The target is an SprT-like domain-containing protein from Bacteria candidate phyla.

Target sequence: MSDILDPRHEALVAHLFTRACMVLGMPGFELRPLRRRVRGVGKLHSYKLGYTKLGEKRVTVDLYTPRTMKPRKLDAILRVICHEFAHHQAPPRVYRHGFRLVRMAHHPPFWMQYKKNVAALVRDESLGRYFSAPTP

Starting nanobody, numbered sequentially along the chain: EVQLVESGGGVVQPGGSLRLSCAASGSISDFPLVAWYRQAPGKQRELVALIVRGRKITSADSVKGRFTISRVNAKDTVYLQMNSLRPEDTALYYCYMFSVRGGEELDYWGQGTLVTVSS

Structure prediction before any mutation:
């Protein structure tokens, strides 16, 4: 077993994820923290902040910054969760473009759903406090 | 406000066993993290074992296979079962819990219970 670098951070994120599932109507989903073996290994050729697969009730999210392995900001983590849930709520569609059929995962309904997800979390009494102020 | 009171520490011979208890003054069923830490004289406090949201019970390498954390929410109590005790396990053992209620993050520490392992 790898060491848990920051148990408090991971416990907080897991708690917020459970609340987000309730707010967004996504029962039975689990959060899987992305795991790295060694801090600061500089061979990150392809890096994702999060991912999910349709047909699985699991969202994988990176809880730490890639180089310094510090706790990632909670609003950033929550936005990744909203993004990944939108893939389940507004799955890819096939569009006709000329004579070709194009499969799009990030189509307009997806972005509308993502915005709805973020707005719902921002309005939630428990989750809203973790979002940064919208205007500087 | 939740208060944590540890008990079960004492003097034991090497190879012996002790069970530490951490009683909470209020409900802990929704606490996402409970843990035991220890601090030996002249050393920094170190994590011994934890439970995160009921998943993955992690023992530190130094106590792997010997110490087991558990929680019984009906009693609002967390336990540390310590087997095959060694003199280097001598330390003050602290109960730690983390709560998130209404978005409020709260850290709770007990005052510690002393475990002495000596022949």
């Amino acid at each position: 077993m790898s060491d848990i670098l920051d148990p408090r951070h991971e416990a907080l994120v897991a708690h917020l994820f459970t609340r987000a599932c309730m707010v967004l109507g996504m029962p039975g989903f689990e959060l899987r923290p992305l795991r790295r073996r060694v801090r600061g290994v500089g061979k990150l050729h392809s890096y994702k902040l999060g991912y999910t697969k349709l047909g699985e009730k699991r969202v994988t999210v990176d809880l730490y910054t890639p180089r310094t392995m510090k706790p990632r900001k909670l609003d950033a983590i929550l936005r990744v969760i909203c993004h990944e849930f939108a893939h389940h709520q507004a799955p890819p569609r096939v569009y006709r473009h000329g004579f070709r059929l194009v499969r799009m995962a990030h189509h307009p309904p997806f972005w509308m759903q993502y915005k709805k997800n973020v707005a719902a979390l921002v309005r939630d009494e428990s989750l809203g406090r973790y979002f940064s102020a919208p205007t500087p | 406000e939740v208060q944590l009171v540890e008990s079960g520490g004492g003097v034991v011979q090497p190879g012996g066993s002790l069970r530490l208890s951490c009683a909470a003054s209020g409900s802990i069923s929704d606490f996402p993290l409970v843990a035991w830490y220890r601090q030996a004289p002249g050393k920094q406090r170190e994590l011994v074992a934890l439970i995160v949201r009921g998943r993955k019970i992690t023992s530190a390498d130094s106590v792997k296979g010997r110490f087991t954390i558990s929680r019984v929410n009906a009693k609002d109590t967390v336990y540390l079962q310590m087997n095959s005790l060694r003199p280097e396990d001598t330390a003050l053992y602290y109960c730690y819990m983390f709560s998130v209620r209404g978005g409020e993050e709260l850290d709770y520490w007990g005052q510690g219970t002393l475990v002495t392992v000596s022949s």

All structures and binding effects described here are computer predictions, not measurements.

The first candidate, L33N+V100L, is expected to be a much weaker binder than the starting design. Originally, L33 in CDR1 rests against the target's P7 and A11, and V100 in CDR3 against its L12 and H15. The candidate cannot be placed reliably on the target. A polar asparagine may suit that nonpolar patch poorly, or the larger leucine may crowd its neighbors.

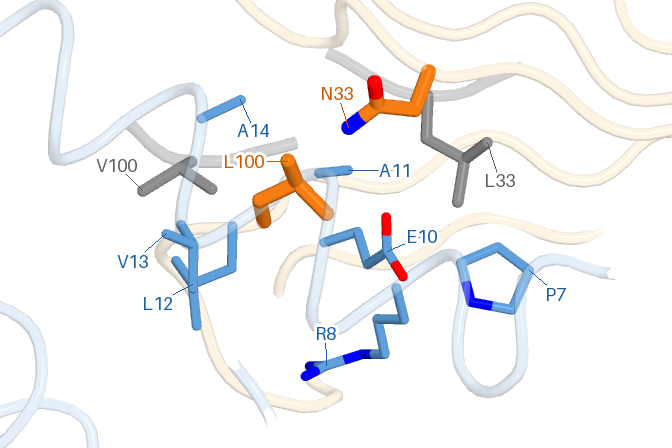
L33N+V100L laid onto the earlier pose near target P7, A11 and L12, with old side chains gray, new ones orange and target residues blue. In every panel, a dashed line is a polar contact in that particular model; the description keeps to bonds found in a majority of the models.

With E104D in CDR3, predicted binding is essentially unchanged. The glutamate only grazes the target's R129, whereas the shorter aspartate forms a salt bridge with it. An exposed charge pair may gain little over contact with water, and the change is not kept.

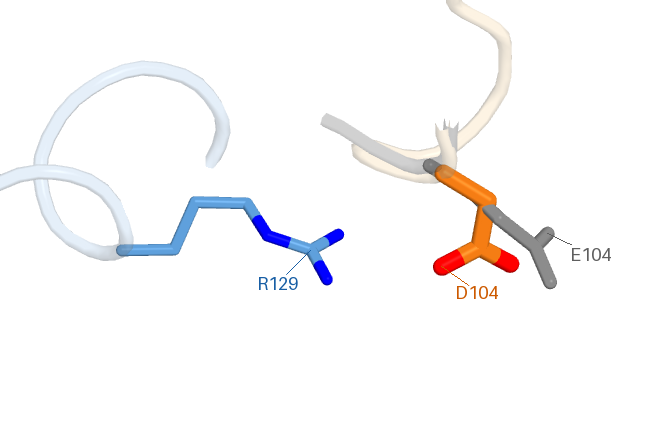
E104D beside target R129.

L33A alone ranks lower than the starting design. Alanine gives up the leucine's contact with target P7 and only brushes A11. The binder's L47 now reaches P7, apparently without making up the loss. This suggests that position 33 needs enough nonpolar bulk to meet the target helix.

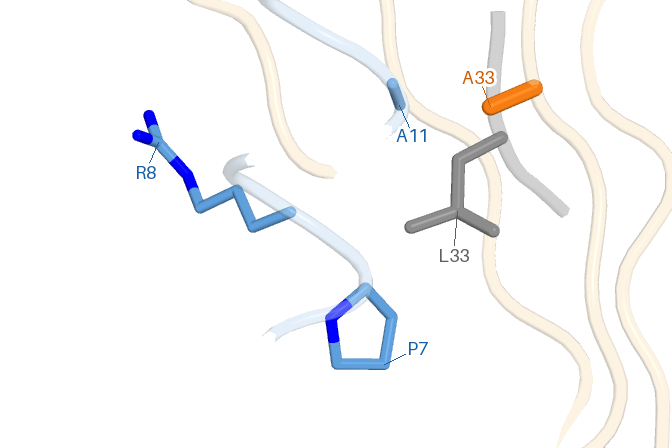
L33A with target P7, R8 and A11.

R53G+T58D, both in CDR2, improves predicted binding and becomes the best design so far. Glycine drops the arginine's hydrogen bond to target T18. Position 58 goes from a faint touch on target I4 to placing a negative charge near the target's D3, also negative. Neither looks favorable, and although the binder's L47 gains contact with target M1, the contacts do not clearly explain the result.

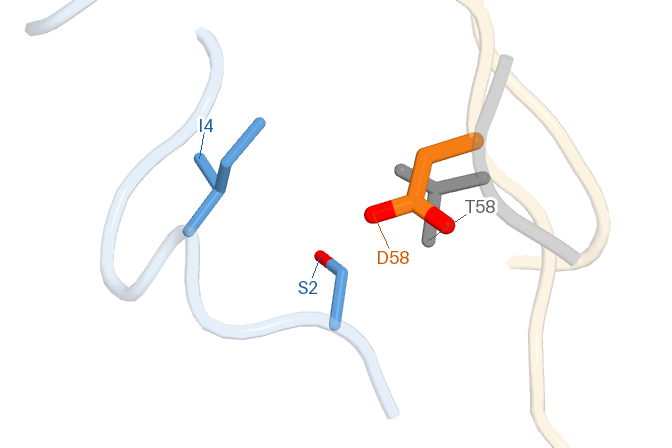
T58D near target S2 and I4.

Adding P32L in CDR1 is expected to help, and it is carried forward. Proline touches the target's A11 and H15, while leucine lies against H15 alone, and the binder's V100 loses target L12. Leucine may cover the histidine ring better, or removing proline may relax the loop. The interface evidently need not gain contacts for a design to rank higher.

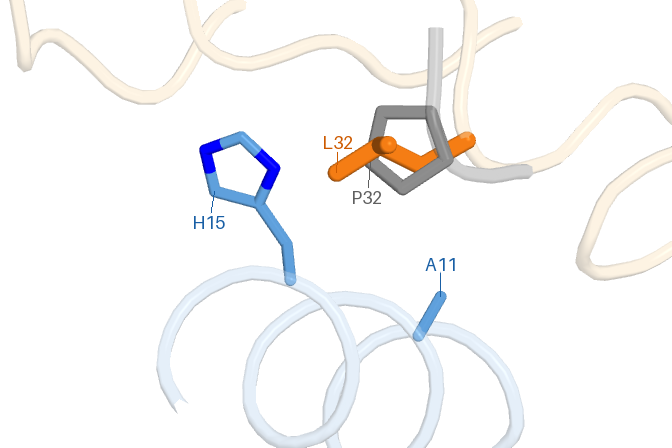
P32L with target A11 and H15.

L33I+G103Y ranks far below the best design so far. Isoleucine keeps the leucine's present contacts with target P7 and R8 and adds A11. Tyrosine preserves the backbone hydrogen bond from position 103 in CDR3 to target R129, and the binder's E105 gains a salt bridge to that arginine. These contacts do not account for the drop. Isoleucine's branching or the loss of a flexible glycine could strain a loop.

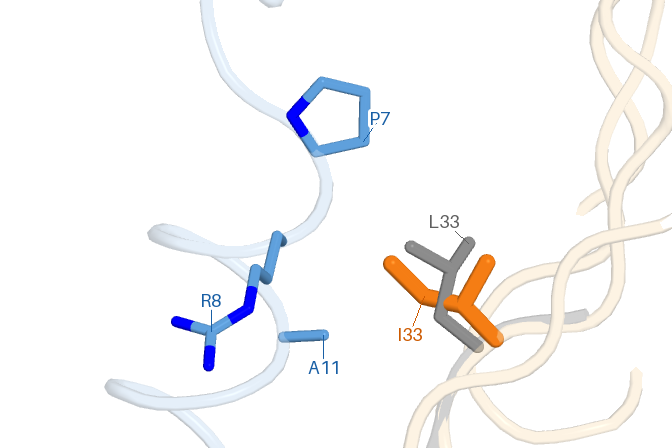
L33I with target P7, R8 and A11.

V52F+R55G in CDR2 gives a better predicted binder, the new best design so far. Valine reaches only the target's A11, but phenylalanine spreads across I4, P7 and A11. The binder's F98 also gains A11, while L33 loses target R8. Position 55 has no lasting contact before or after. An aromatic ring covering this nonpolar patch is a plausible cause, though the glycine may contribute too.

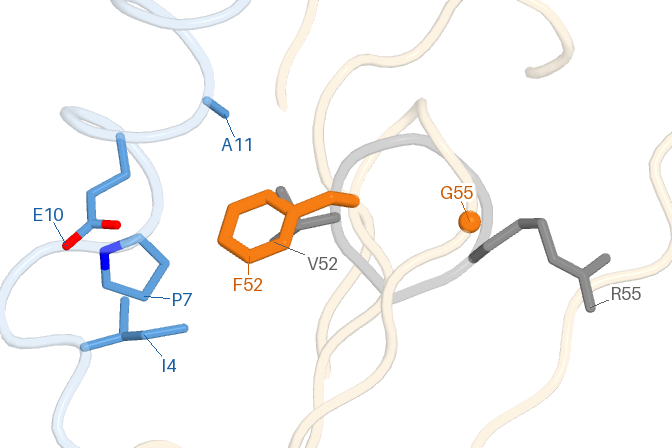
V52F+R55G with target I4, P7, E10 and A11.

Predicted binding is reduced by S59N+E105R. In CDR3, E105 forms a salt bridge with target R8, lies against L12 and hydrogen-bonds to Y130. Arginine keeps only the L12 contact and puts a positive charge beside R8. Nearby contacts shift too, with the binder's F98 losing L12 and V100 losing H15. Position 59 merely goes from no steady contact to grazing target M1, so the charge reversal is the likelier cause.

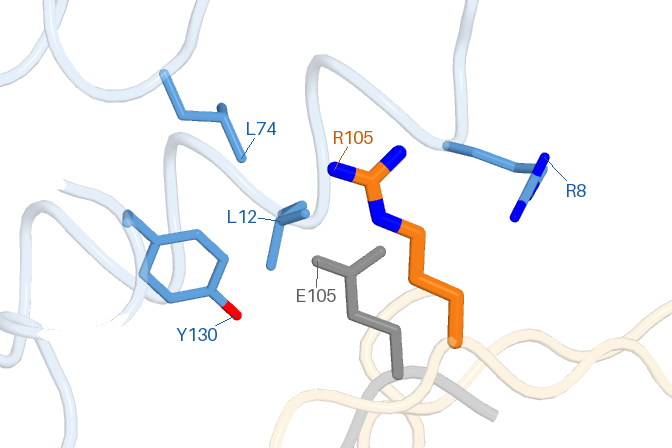
E105R among target R8, L12, L74 and Y130.

Y96F+F98M in CDR3 is a poorer predicted binder than the best design so far. Position 96 moves from a light touch to fuller contact with target R8, and methionine meets the same R8, A11 and L12 as F98 does. Target P7 loses the binder's F52 and gains L47. A flexible methionine may fill the site less well than a flat ring, although the lost tyrosine hydroxyl could also matter.

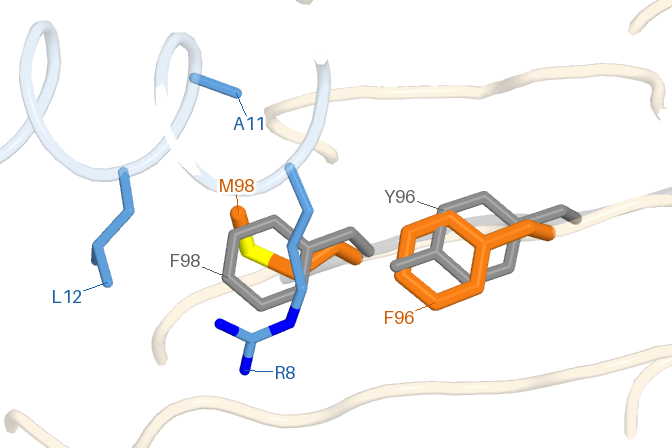
Y96F+F98M with target R8, A11 and L12.

L33A+F98Y is expected to hurt severely. Alanine again loses target P7 and just skims A11. Tyrosine retains the phenylalanine's contacts with R8, A11 and L12, but the binder's E105 loses both its L12 contact and its hydrogen bond to Y130. The drop exceeds that of L33A alone in the starting design, hinting that the added hydroxyl is unwelcome, though the designs differ elsewhere too.

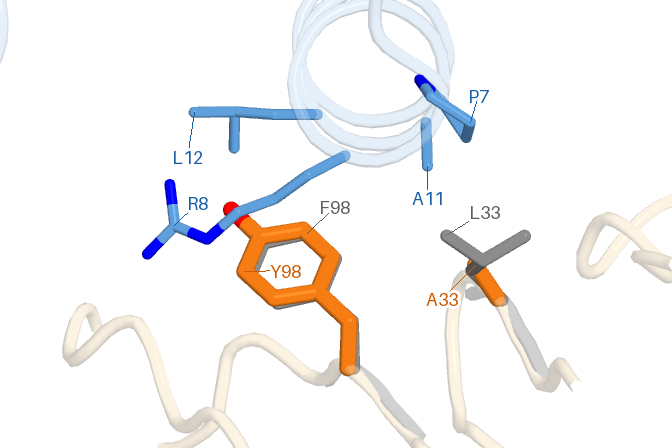
L33A+F98Y with target P7, R8, A11 and L12.

F52Y leaves predicted binding about where it is, so F52 stays. Tyrosine covers target I4, P7 and A11 just as phenylalanine does. The ring seems to do the work here, with room for a hydroxyl that adds nothing evident.

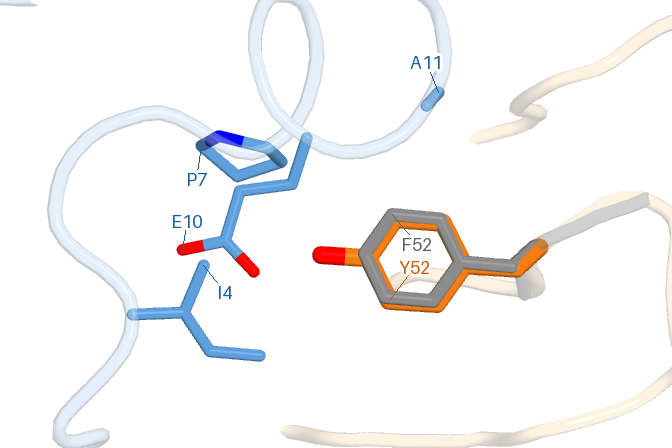
F52Y with target I4, P7, E10 and A11.

E105I is expected to make a weaker binder. The glutamate's salt bridge to target R8 and hydrogen bond to Y130 disappear, and isoleucine makes only glancing contact with those residues and L12. Together with the arginine candidate, this suggests that the site wants a negative charge, and that simply avoiding a positive one is not enough.

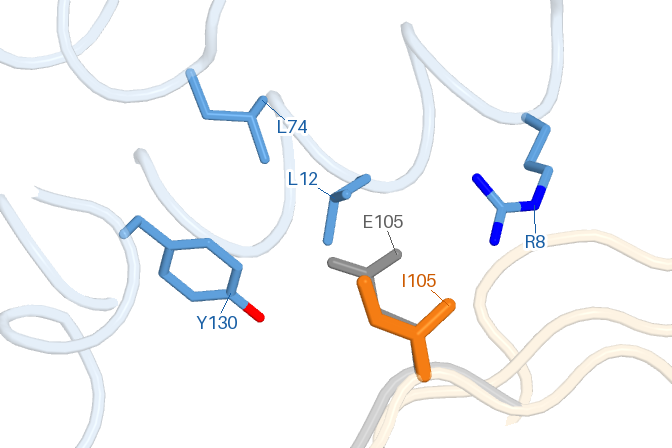
E105I among target R8, L12, L74 and Y130.

F52W ranks about level with the best design so far and is not adopted. Tryptophan keeps the contacts with target I4, P7 and A11 and extends to E10, while the binder's K56 no longer sits near the like-charged target R35. These apparent advantages bring no clear gain, perhaps because phenylalanine already covers the useful nonpolar surface.

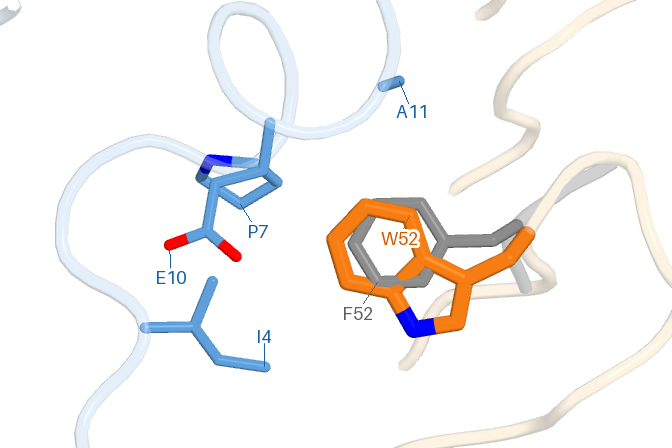
F52W with target I4, P7, E10 and A11.

With F52L+F98L, predicted binding is reduced. Leucine at 52 holds on to target A11 but loses I4 and P7, and leucine at 98 keeps R8 but loses A11 and L12. Both remain hydrophobic, so the loss probably reflects the missing breadth of the rings, though neither change is tested alone.

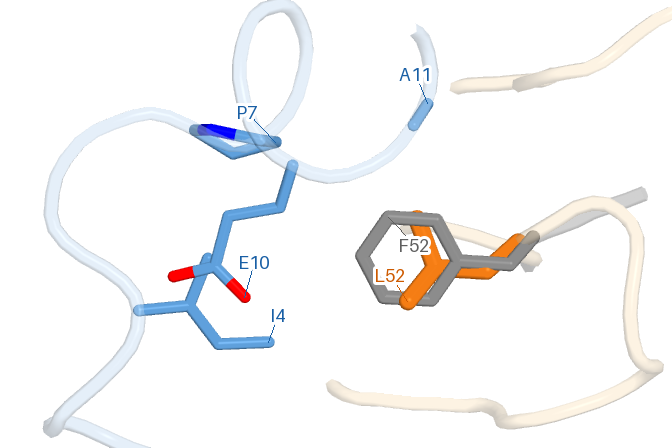
F52L with target I4, P7, E10 and A11.

F98D+G103D ranks much lower than the best design so far. Before the changes, F98 covers target R8, A11 and L12, and the backbone of G103 bonds to R129. Afterward, no dependable binding arrangement emerges. Although target arginines lie near both positions, aspartate at 98 would face nonpolar A11 and L12, and at 103 it may restrict the loop.

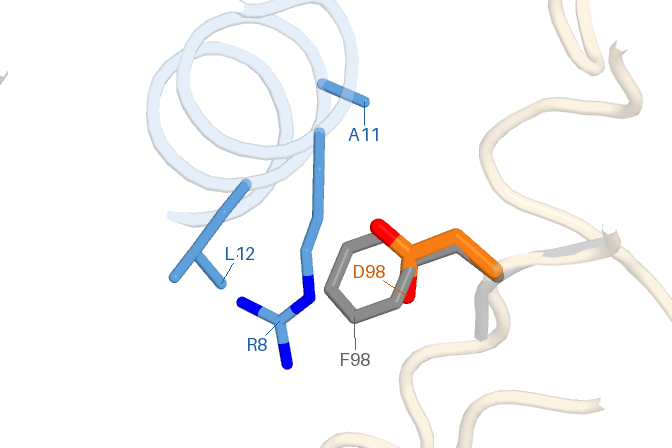
F98D laid onto the earlier pose near target R8, A11 and L12.

S59A+F98E is likewise expected to be a far weaker binder, and its position on the target is uncertain. S59 has no steady target contact to lose, which points toward the removal of the F98 ring from target R8, A11 and L12. Glutamate is longer than aspartate, but would probably still bury a charge against nonpolar surface.

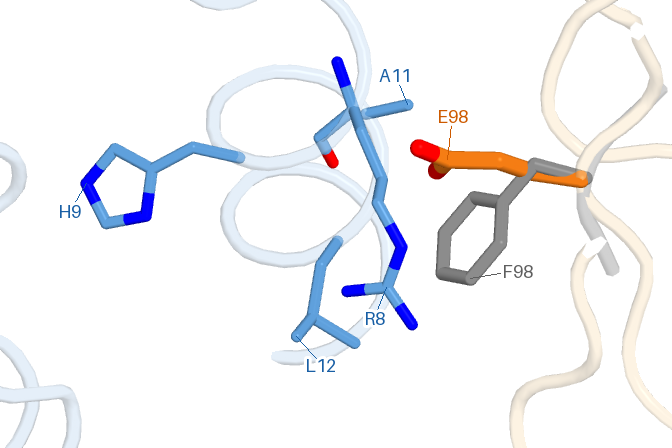
F98E laid onto the earlier pose near target R8, H9, A11 and L12.

L33D+D107Y sharply reduces predicted binding. It replaces the leucine resting on target P7 with a charged residue and removes the salt bridge from D107 in CDR3 to target R8. With no trustworthy model of the complex, the new contacts are unknown, and either change could be responsible.

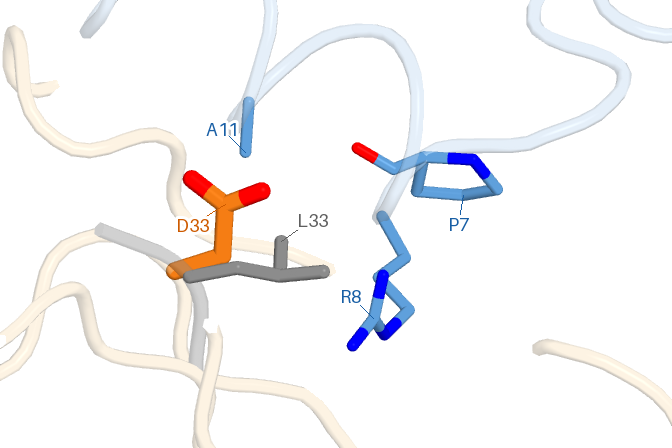
L33D laid onto the earlier pose near target P7, R8 and A11.

The best design overall carries P32L+V52F+R53G+R55G+T58D. It ranks far higher than the starting design, and its interface is predicted with confidence.

Final sequence: EVQLVESGGGVVQPGGSLRLSCAASGSISDFLLVAWYRQAPGKQRELVALIFGGGKIDSADSVKGRFTISRVNAKDTVYLQMNSLRPEDTALYYCYMFSVRGGEELDYWGQGTLVTVSS

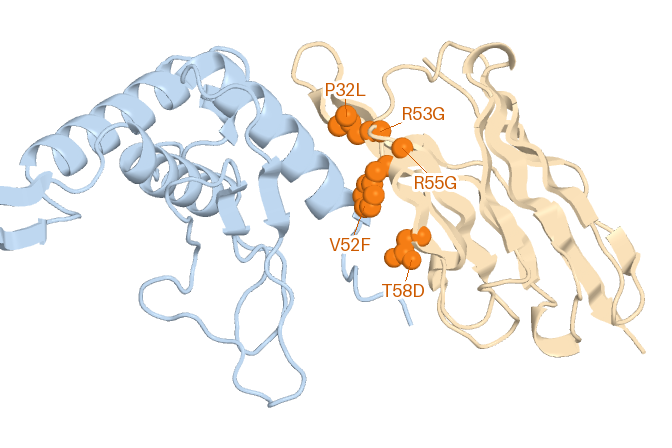
The whole final complex, with the target pale blue, the binder pale orange and side chains that differ from the start as orange spheres.

The predictions favor a binder that covers the nonpolar face of the target's N-terminal helix and the nearby I4. An aromatic residue at binder position 52 spans target I4, P7 and A11, with phenylalanine, tyrosine and tryptophan about equally suitable. Phenylalanine is preferred at 98, against target R8, A11 and L12, although every alternative there came with a second change. Leucine is favored at 33, joining L50 on target P7, and at 32, joining V100 on target H15.

Around this core, the predictions favor acidic side chains facing target R8: E105, which also hydrogen-bonds to target Y130, and probably D107. At the edges, the backbone of the binder's G103 bonds to target R129, and its D58 and D61 bond to target S2 and M1. The CDR2 arginines at 53 and 55 appear dispensable.

The changes to avoid are shrinking the side chain at 33 and making 105 positive or nonpolar. Polar or charged residues at 33 and 98, the loss of the rings at 52 and 98, and replacements for G103 also look unfavorable, on the evidence of paired changes. Extra contacts at the rim, such as a salt bridge from 104 to target R129, do not by themselves promise better predicted binding.